Q: What surface of the target, the ribonuclease VapC from an Actinomycetes bacterium, does this nanobody cover?

A: In the models that place it, the binder lies over a helix near the N-terminus and a loop at the C-terminus. Structures and outcomes alike are computed predictions, with nothing measured in a lab.

Q: Here are the sequences, numbered sequentially along each chain rather than by an antibody scheme.

Target: MIVYLDTSALVKALIEEEGSEVAAVLWSEADGIYSSRLAYPEARAALAASLRGNRSNIQQHREARTELERRWMQLSIVEVSPEVAGAAGEVAEEYGLGGYDAVHLASAFASGGGDITLVTWDRDLAQAGSRAGLGVAPALHL

Starting binder: QVQLVESGGGLVQAGGSLRLSCAASGSSISSNLMGWYRQAPGKQRELVAAIGSKGYAKYADSVKGRFTLSRDNAKNTVYLQMNSLKPEDTAVYYCNVLTGSDYWGQGTQVTVSS

Here is the predicted structure of the unmutated complex.
């Protein structure tokens, strides 16, 4: 099983929150895990926001930072090349996505050929991925 | 193209047990990650437990130690054993394929009275 993680999915492997159980199973079971270079600054920003919002304390933040570096070394990274950026522009227009979500969708298509599962907790990205013919996980709320 | 049918729900007193079944048809689920979700009235659907094809399982903190997720690939079925049930476990329970096409059955109602 080959998966592509957007930043929402990556962060669930870094901190304990709703959905971290799914992320843990995916990391243990996947044969290959892809994400975008963009996911790194996005994940760092999400961890910082959690600290500012008191959803984590300084020790939890340090642990999540360390876990990010460890997990990052296990990913196959899709660069935001001119080709990927161009494809992101196309899918942003076609599916009504914001720029970051569009980069993730385009990067998912660039990952592993045609047999990749998009893993995201972002509803707009999940919907776009499904319409584009990708497997999408997890099943999201109504 | 998988279809899922949940069963085994019912009315039970607090402290009791139930075993839920998730029977899959249309395709094999033996290589898929499987999960159980629940939705209480007025609340969002939440993950209860997940199990991988290789047997790795994780549980939500609220059910850890009380619920056990298992699979029988020969029957194309996943089970949720629920012990020490509490009124807060009252919900409609759904199984789902965590990796693949989005399909939701009707679910099975679990009601725990005090």
């Amino acid at each position: 099983m080959i998966v592509y993680l957007d930043t929402s999915a990556l962060v669930k492997a870094l901190i304990e929150e709703e959905g971290s159980e799914v992320a843990a199973v995916l990391w243990s079971e996947a044969d290959g895990i892809y994400s975008s270079r963009l996911a790194y600054p996005e994940a760092r920003a999400a961890l910082a926001a959690s600290l500012r919002g008191n959803r984590s304390n300084i020790q939890q933040h340090r642990e999540a930072r360390t876990e990010l570096e460890r997990r990052w070394m296990q990913l196959s990274i899709v660069e935001v090349s001119p080709e990927v950026a161009g494809a992101a522009g196309e899918v942003a227009e076609e599916y009504g996505l914001g720029g970051y979500d569009a980069v993730h969708l385009a990067s998912a298509f660039a990952s592993g050929g045609g047999d990749i599962t998009l893993v995201t907790w972002d509803r707009d990205l999940a919907q776009a991925g499904s319409r584009a013919g990708l497997g999408v996980a997890p099943a999201l709320h109504l | 193209q998988v279809q899922l049918v949940e069963s085994g729900g019912g009315l039970v007193q607090a402290g009791g047990s139930l075993r839920l079944s998730c029977a899959a048809s249309g395709s094999s689920i033996s290589s898929n990650l499987m999960g159980w979700y629940r939705q209480a009235p007025g609340k969002q659907r939440e993950l209860v437990a997940a199990i991988g094809s290789k047997g790795y399982a994780k549980y939500a903190d609220s059910v850890k130690g009380r619920f056990t997720l298992s699979r029988d690939n020969a029957k194309n079925t996943v089970y949720l054993q629920m012990n020490s049930l509490k009124p807060e476990d009252t919900a409609v329970y759904y199984c789902n394929v965590l990796t693949g096409s989005d399909y939701w059955g009707q679910g099975t109602q679990v009601t725990v009275s005090s």

Each mutant is compared with the incumbent, the best design so far. What happens with G52T in the binder's CDR2, together with D102H in CDR3?

A: The starting design has no reliable placement on the target, so neither old residue has known contacts. The pair is predicted to weaken binding. The mutant also lacks a dependable pose, and neither substitution can be singled out as the cause. Both are dropped.

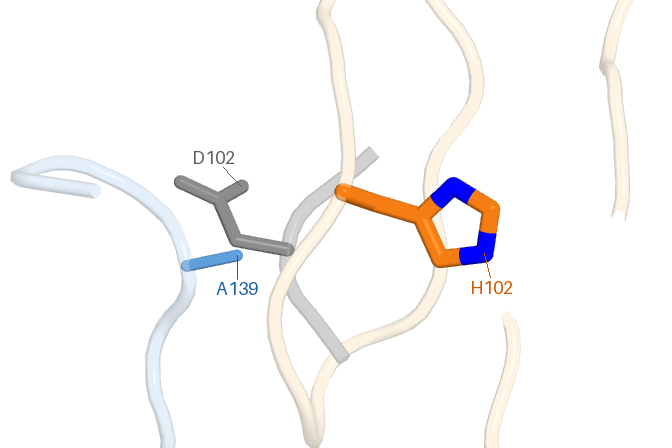
D102H near target A139, with the old side chain gray, the new one orange and target residues blue. Only one of the repeated predictions is pictured each time, with dashes for its possible hydrogen bonds; some don't hold up in repeat predictions, and the text doesn't count them.

Q: What about L98R, in CDR3?

A: L98 likewise has no assignable partners yet. This mutant is less likely to bind, by the model, and is set aside. Arginine puts a long, charged side chain in place of a hydrophobic one, but with the pose still uncertain, no contact explains the loss.

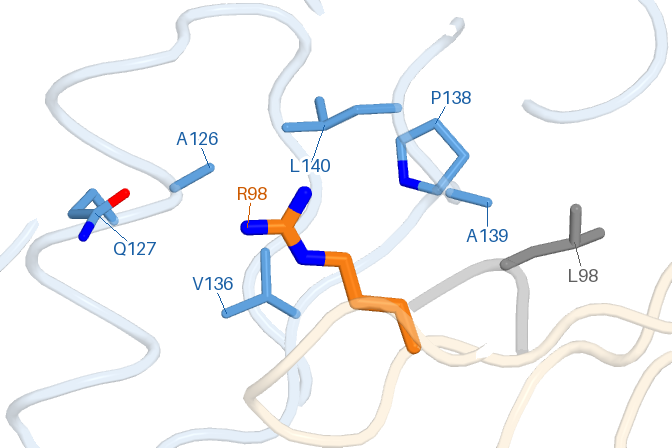
L98R with the old binder laid onto the new pose, showing target A126, Q127, V136 and P138 to L140.

Q: And L98I?

A: From the same unplaced leucine, predicted binding is essentially unchanged. Isoleucine keeps the size and hydrophobicity, though a tie between two uncertain poses says little about fit. L98 stays.

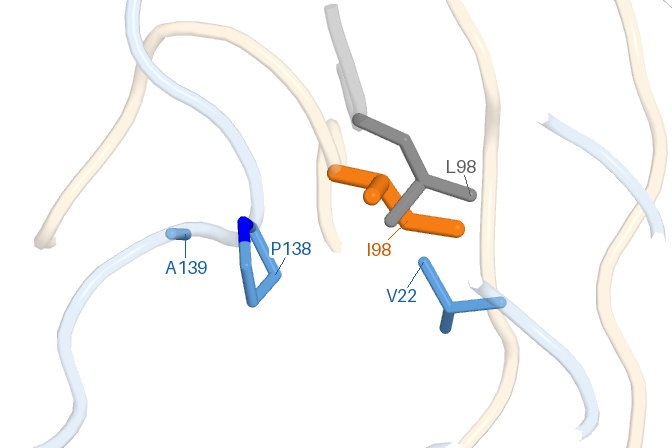
L98I with target V22, P138 and A139.

Q: What does Y59F do in CDR2?

A: No contacts can be assigned to Y59. The mutant is predicted to bind more tightly and becomes the incumbent. There is now a credible pose, in which F59 only grazes target E21. So faint a contact does not explain the gain, and removing the hydroxyl may act indirectly, through how the binder sits.

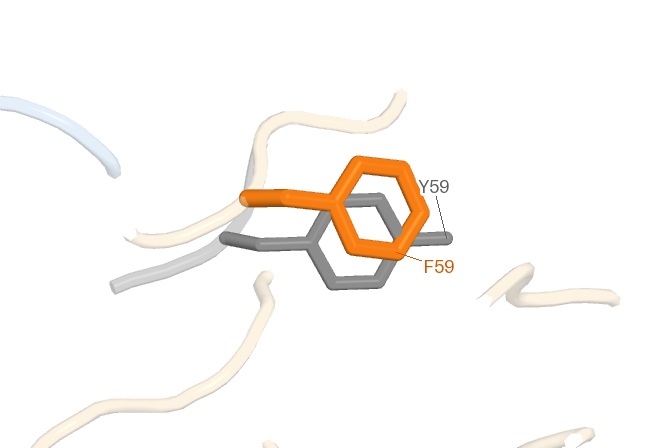
Y59F, with no target residue close enough to be drawn.

Q: How does D102E fare on that background?

A: D102 in CDR3 rests against target A139 and H141 and hydrogen bonds to the H141 backbone. The substitution is predicted to stabilize the complex, so it is kept. E102 lies against A139 and L140, without that hydrogen bond in this model. The charge is the same, which suggests that the extra methylene offers a better reach along the target's C-terminal loop.

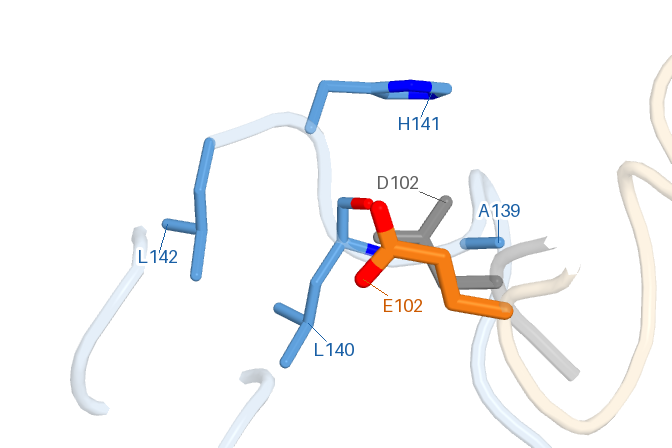
D102E with target A139, L140, H141 and L142.

Q: What happens with L98V?

A: In the incumbent, L98 touches target V22 and forms a backbone-to-backbone hydrogen bond with A139, linking the helix and the loop. Predicted binding is sharply reduced, and the binder no longer has a reliable pose. Valine is shorter and branches next to the backbone, so it may fail to fill the space or may disturb the pairing. Isoleucine branches there too, but its tie came in a design with no settled pose to lose. Leucine is retained.

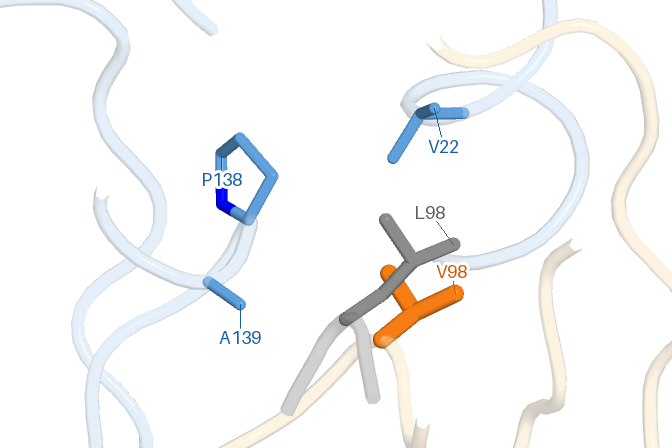
L98V with target V22, P138 and A139.

Q: What about G55K and Y56T together, in CDR2?

A: Both old residues hydrogen bond through their backbones to target E29, and Y56 also lies across V25, S28 and E29. The double mutant is more likely to bind, by the model, and takes over as incumbent.

Both backbone bonds persist. T56 adds a side-chain hydrogen bond to E29 and still nestles against it, while the contacts with V25 and S28 go, as does one between binder W104 and target H141. A small hydroxyl side chain may suit the glutamate better than a large ring, and lysine may suit the acidic surroundings, although it forms no salt bridge. Neither substitution is tested alone, so the credit cannot be divided.

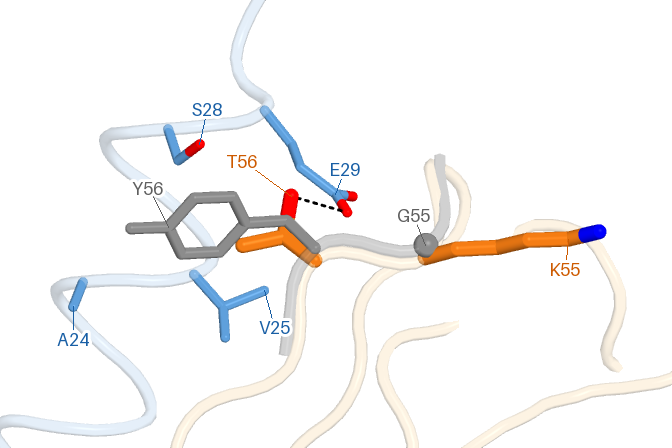
Y56T and G55K with target A24, V25, S28 and E29.

Q: And A50V, also in CDR2?

A: A50 only brushes V22 and V25 on the target helix. Valine is predicted to strengthen binding and is carried forward. V50 sits snugly against E21, V22 and V25, and binder T56 now reaches V25 as well. The added methyl groups probably fill a gap over the nonpolar face of the helix.

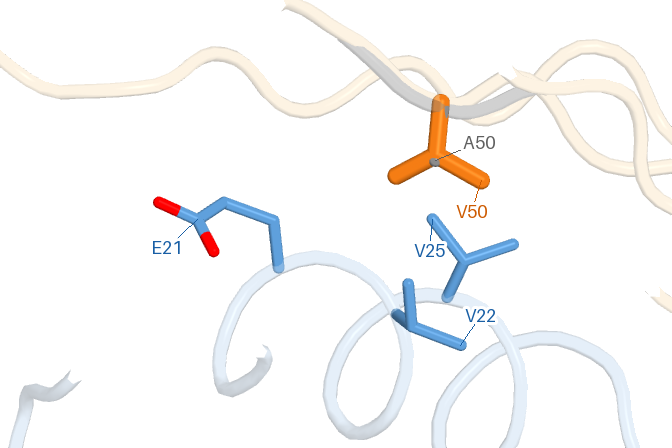
A50V with target E21, V22 and V25.

Q: What does G100F do in CDR3?

A: G100 makes a backbone-to-backbone hydrogen bond with target V136. The substitution is predicted to destabilize the complex and is rejected. The bond disappears, and F100 makes only glancing contact with V136. Having no side chain, glycine may permit a close approach or a backbone shape that phenylalanine cannot.

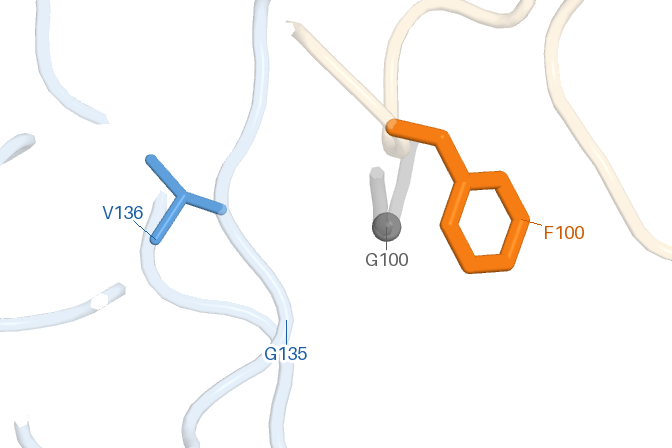
G100F with target G135 and V136.

Q: How about V50A combined with N96K in CDR3?

A: V50 is seated on target E21, V22 and V25, while N96 just skims L140. This mutant is predicted to bind more weakly, so the incumbent stands.

A50 retains only V22, and K96 hardly meets A139. Elsewhere, binder T56 loses V25, L98 shifts from L140 to V22, and G100 loses its bond to V136, though E102 gains a hydrogen bond to H141. Undoing the valine plausibly contributes, given the earlier single substitution, but the effect of N96K alone is unknown.

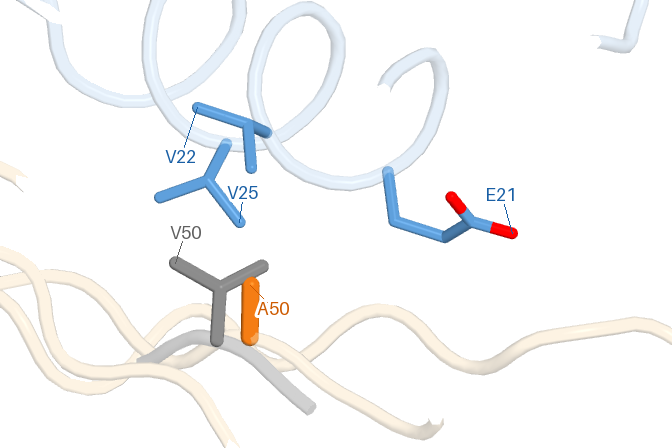
V50A with target E21, V22 and V25.

Q: What happens with K55H?

A: K55 in CDR2 holds target E29 through a backbone hydrogen bond. Predicted binding is about the same, and lysine stays. H55 makes the same bond, suggesting that a full positive charge is not needed here.

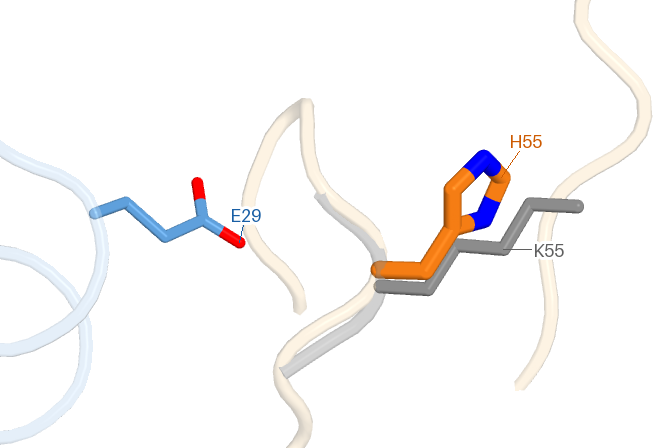
K55H with target E29.

Q: And S31G, in CDR1?

A: S31 is only in marginal contact with target M1. The substitution leaves predicted binding much as it was and is not adopted. G31 is just as peripheral, so the serine side chain probably contributes little.

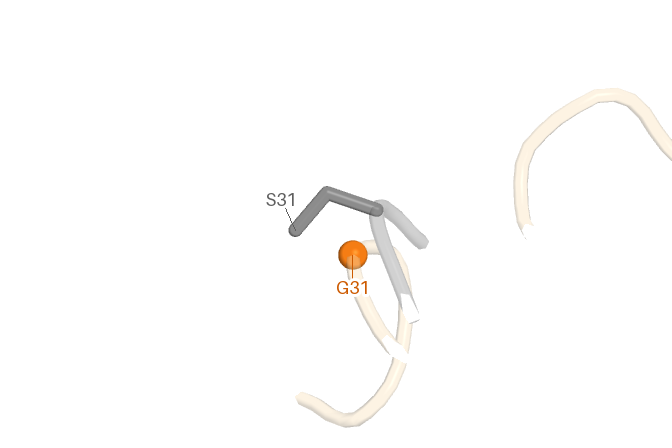
S31G, with no target residue near enough to be drawn.

Q: What about K55R?

A: Again the lysine's contact is its backbone bond to target E29. The model finds this mutant about as likely to bind as the incumbent, which remains. R55 keeps that bond and adds no salt bridge. With lysine, histidine and arginine all comparable, the position seems to work through its main chain.

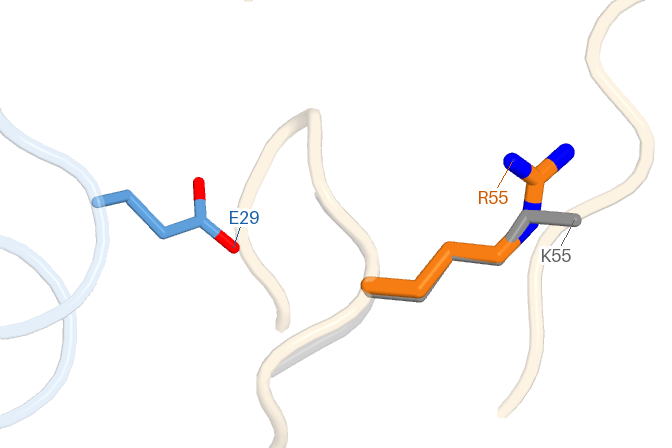
K55R with target E29.

Q: How does G100D fare?

A: G100 is still paired with the backbone of target V136. Aspartate is predicted to weaken binding, so glycine stays. The pairing is lost, D100 scarcely reaches A139, and binder L98 and E102 both come away from L140. An aromatic and an acidic side chain each cost the same bond, which points to a need for glycine's small size or flexibility.

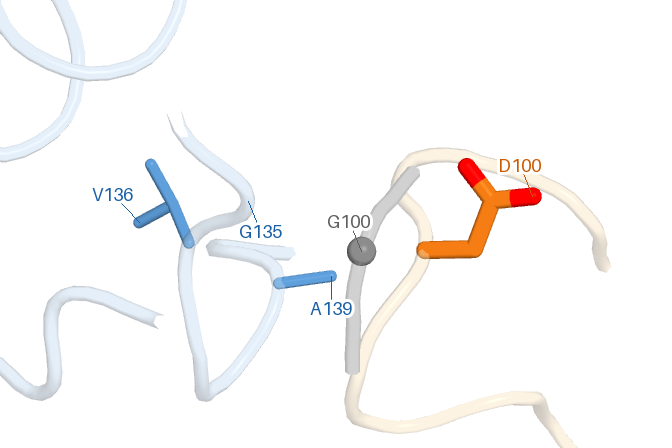
G100D with target G135, V136 and A139.

Q: What does K58P do in CDR2?

A: K58 lies along the target helix, against E21, A24 and V25. Proline is predicted to destabilize the complex severely and is discarded. No trustworthy pose remains. Proline removes the long side chain, lacks a backbone NH and restricts the chain's shape, so lost packing and a distorted strand are both plausible causes.

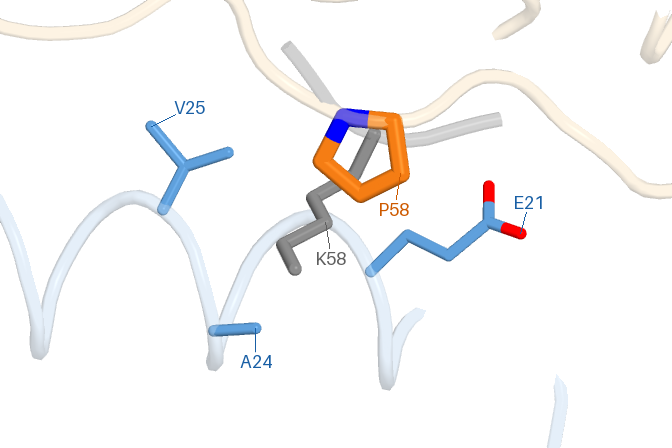
K58P with target E21, A24 and V25.

Q: Which design comes out best overall?

A: The one carrying A50V, G55K, Y56T, Y59F and D102E. It is predicted to bind far more tightly than the start, and its interface is modelled with confidence.

Best design: QVQLVESGGGLVQAGGSLRLSCAASGSSISSNLMGWYRQAPGKQRELVAVIGSKKTAKFADSVKGRFTLSRDNAKNTVYLQMNSLKPEDTAVYYCNVLTGSEYWGQGTQVTVSS

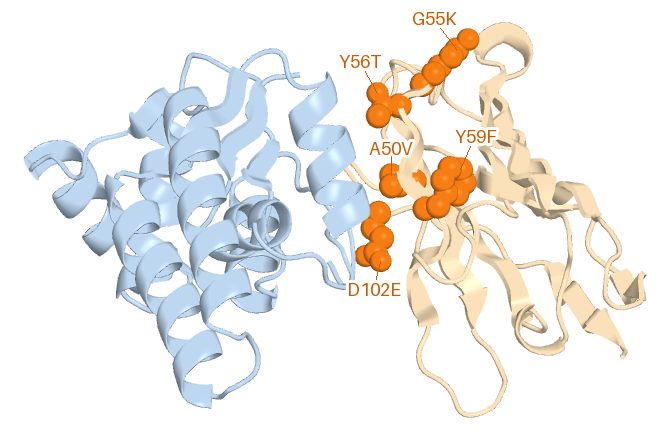
The whole final complex, with the target pale blue, the binder pale orange and side chains that differ from the start as orange spheres.

Q: So what does this target want from a binder?

A: On the target helix, the predictions favor close packing over E21, V22, V25 and L26, supplied by binder L33, L47, V50 and K58. Valine is preferred to alanine at 50, and lysine strongly to proline at 58.

At the end of that helix, they favor polar partners for target E29. The backbones of binder residues 53 to 56 hydrogen bond to it, as does the T56 side chain, while K54 forms a salt bridge with target D31. Position 55 accepts lysine, histidine or arginine. Phenylalanine is favored over tyrosine at 59, for reasons the contacts leave open.

Along the target's C-terminal loop, they favor backbone pairing, with leucine at binder 98 bonding to A139 and glycine at 100 bonding to V136. Binder Y37, L98, E102 and W104 gather around target L140. Glutamate is preferred to aspartate at 102, and in the final model it also bonds to the backbones of H141 and L142. Binder D61 sits near the like charge of target E16, a possible but untested liability.

The predictions argue against valine or arginine at 98, bulky or acidic replacements for G100, and proline at 58.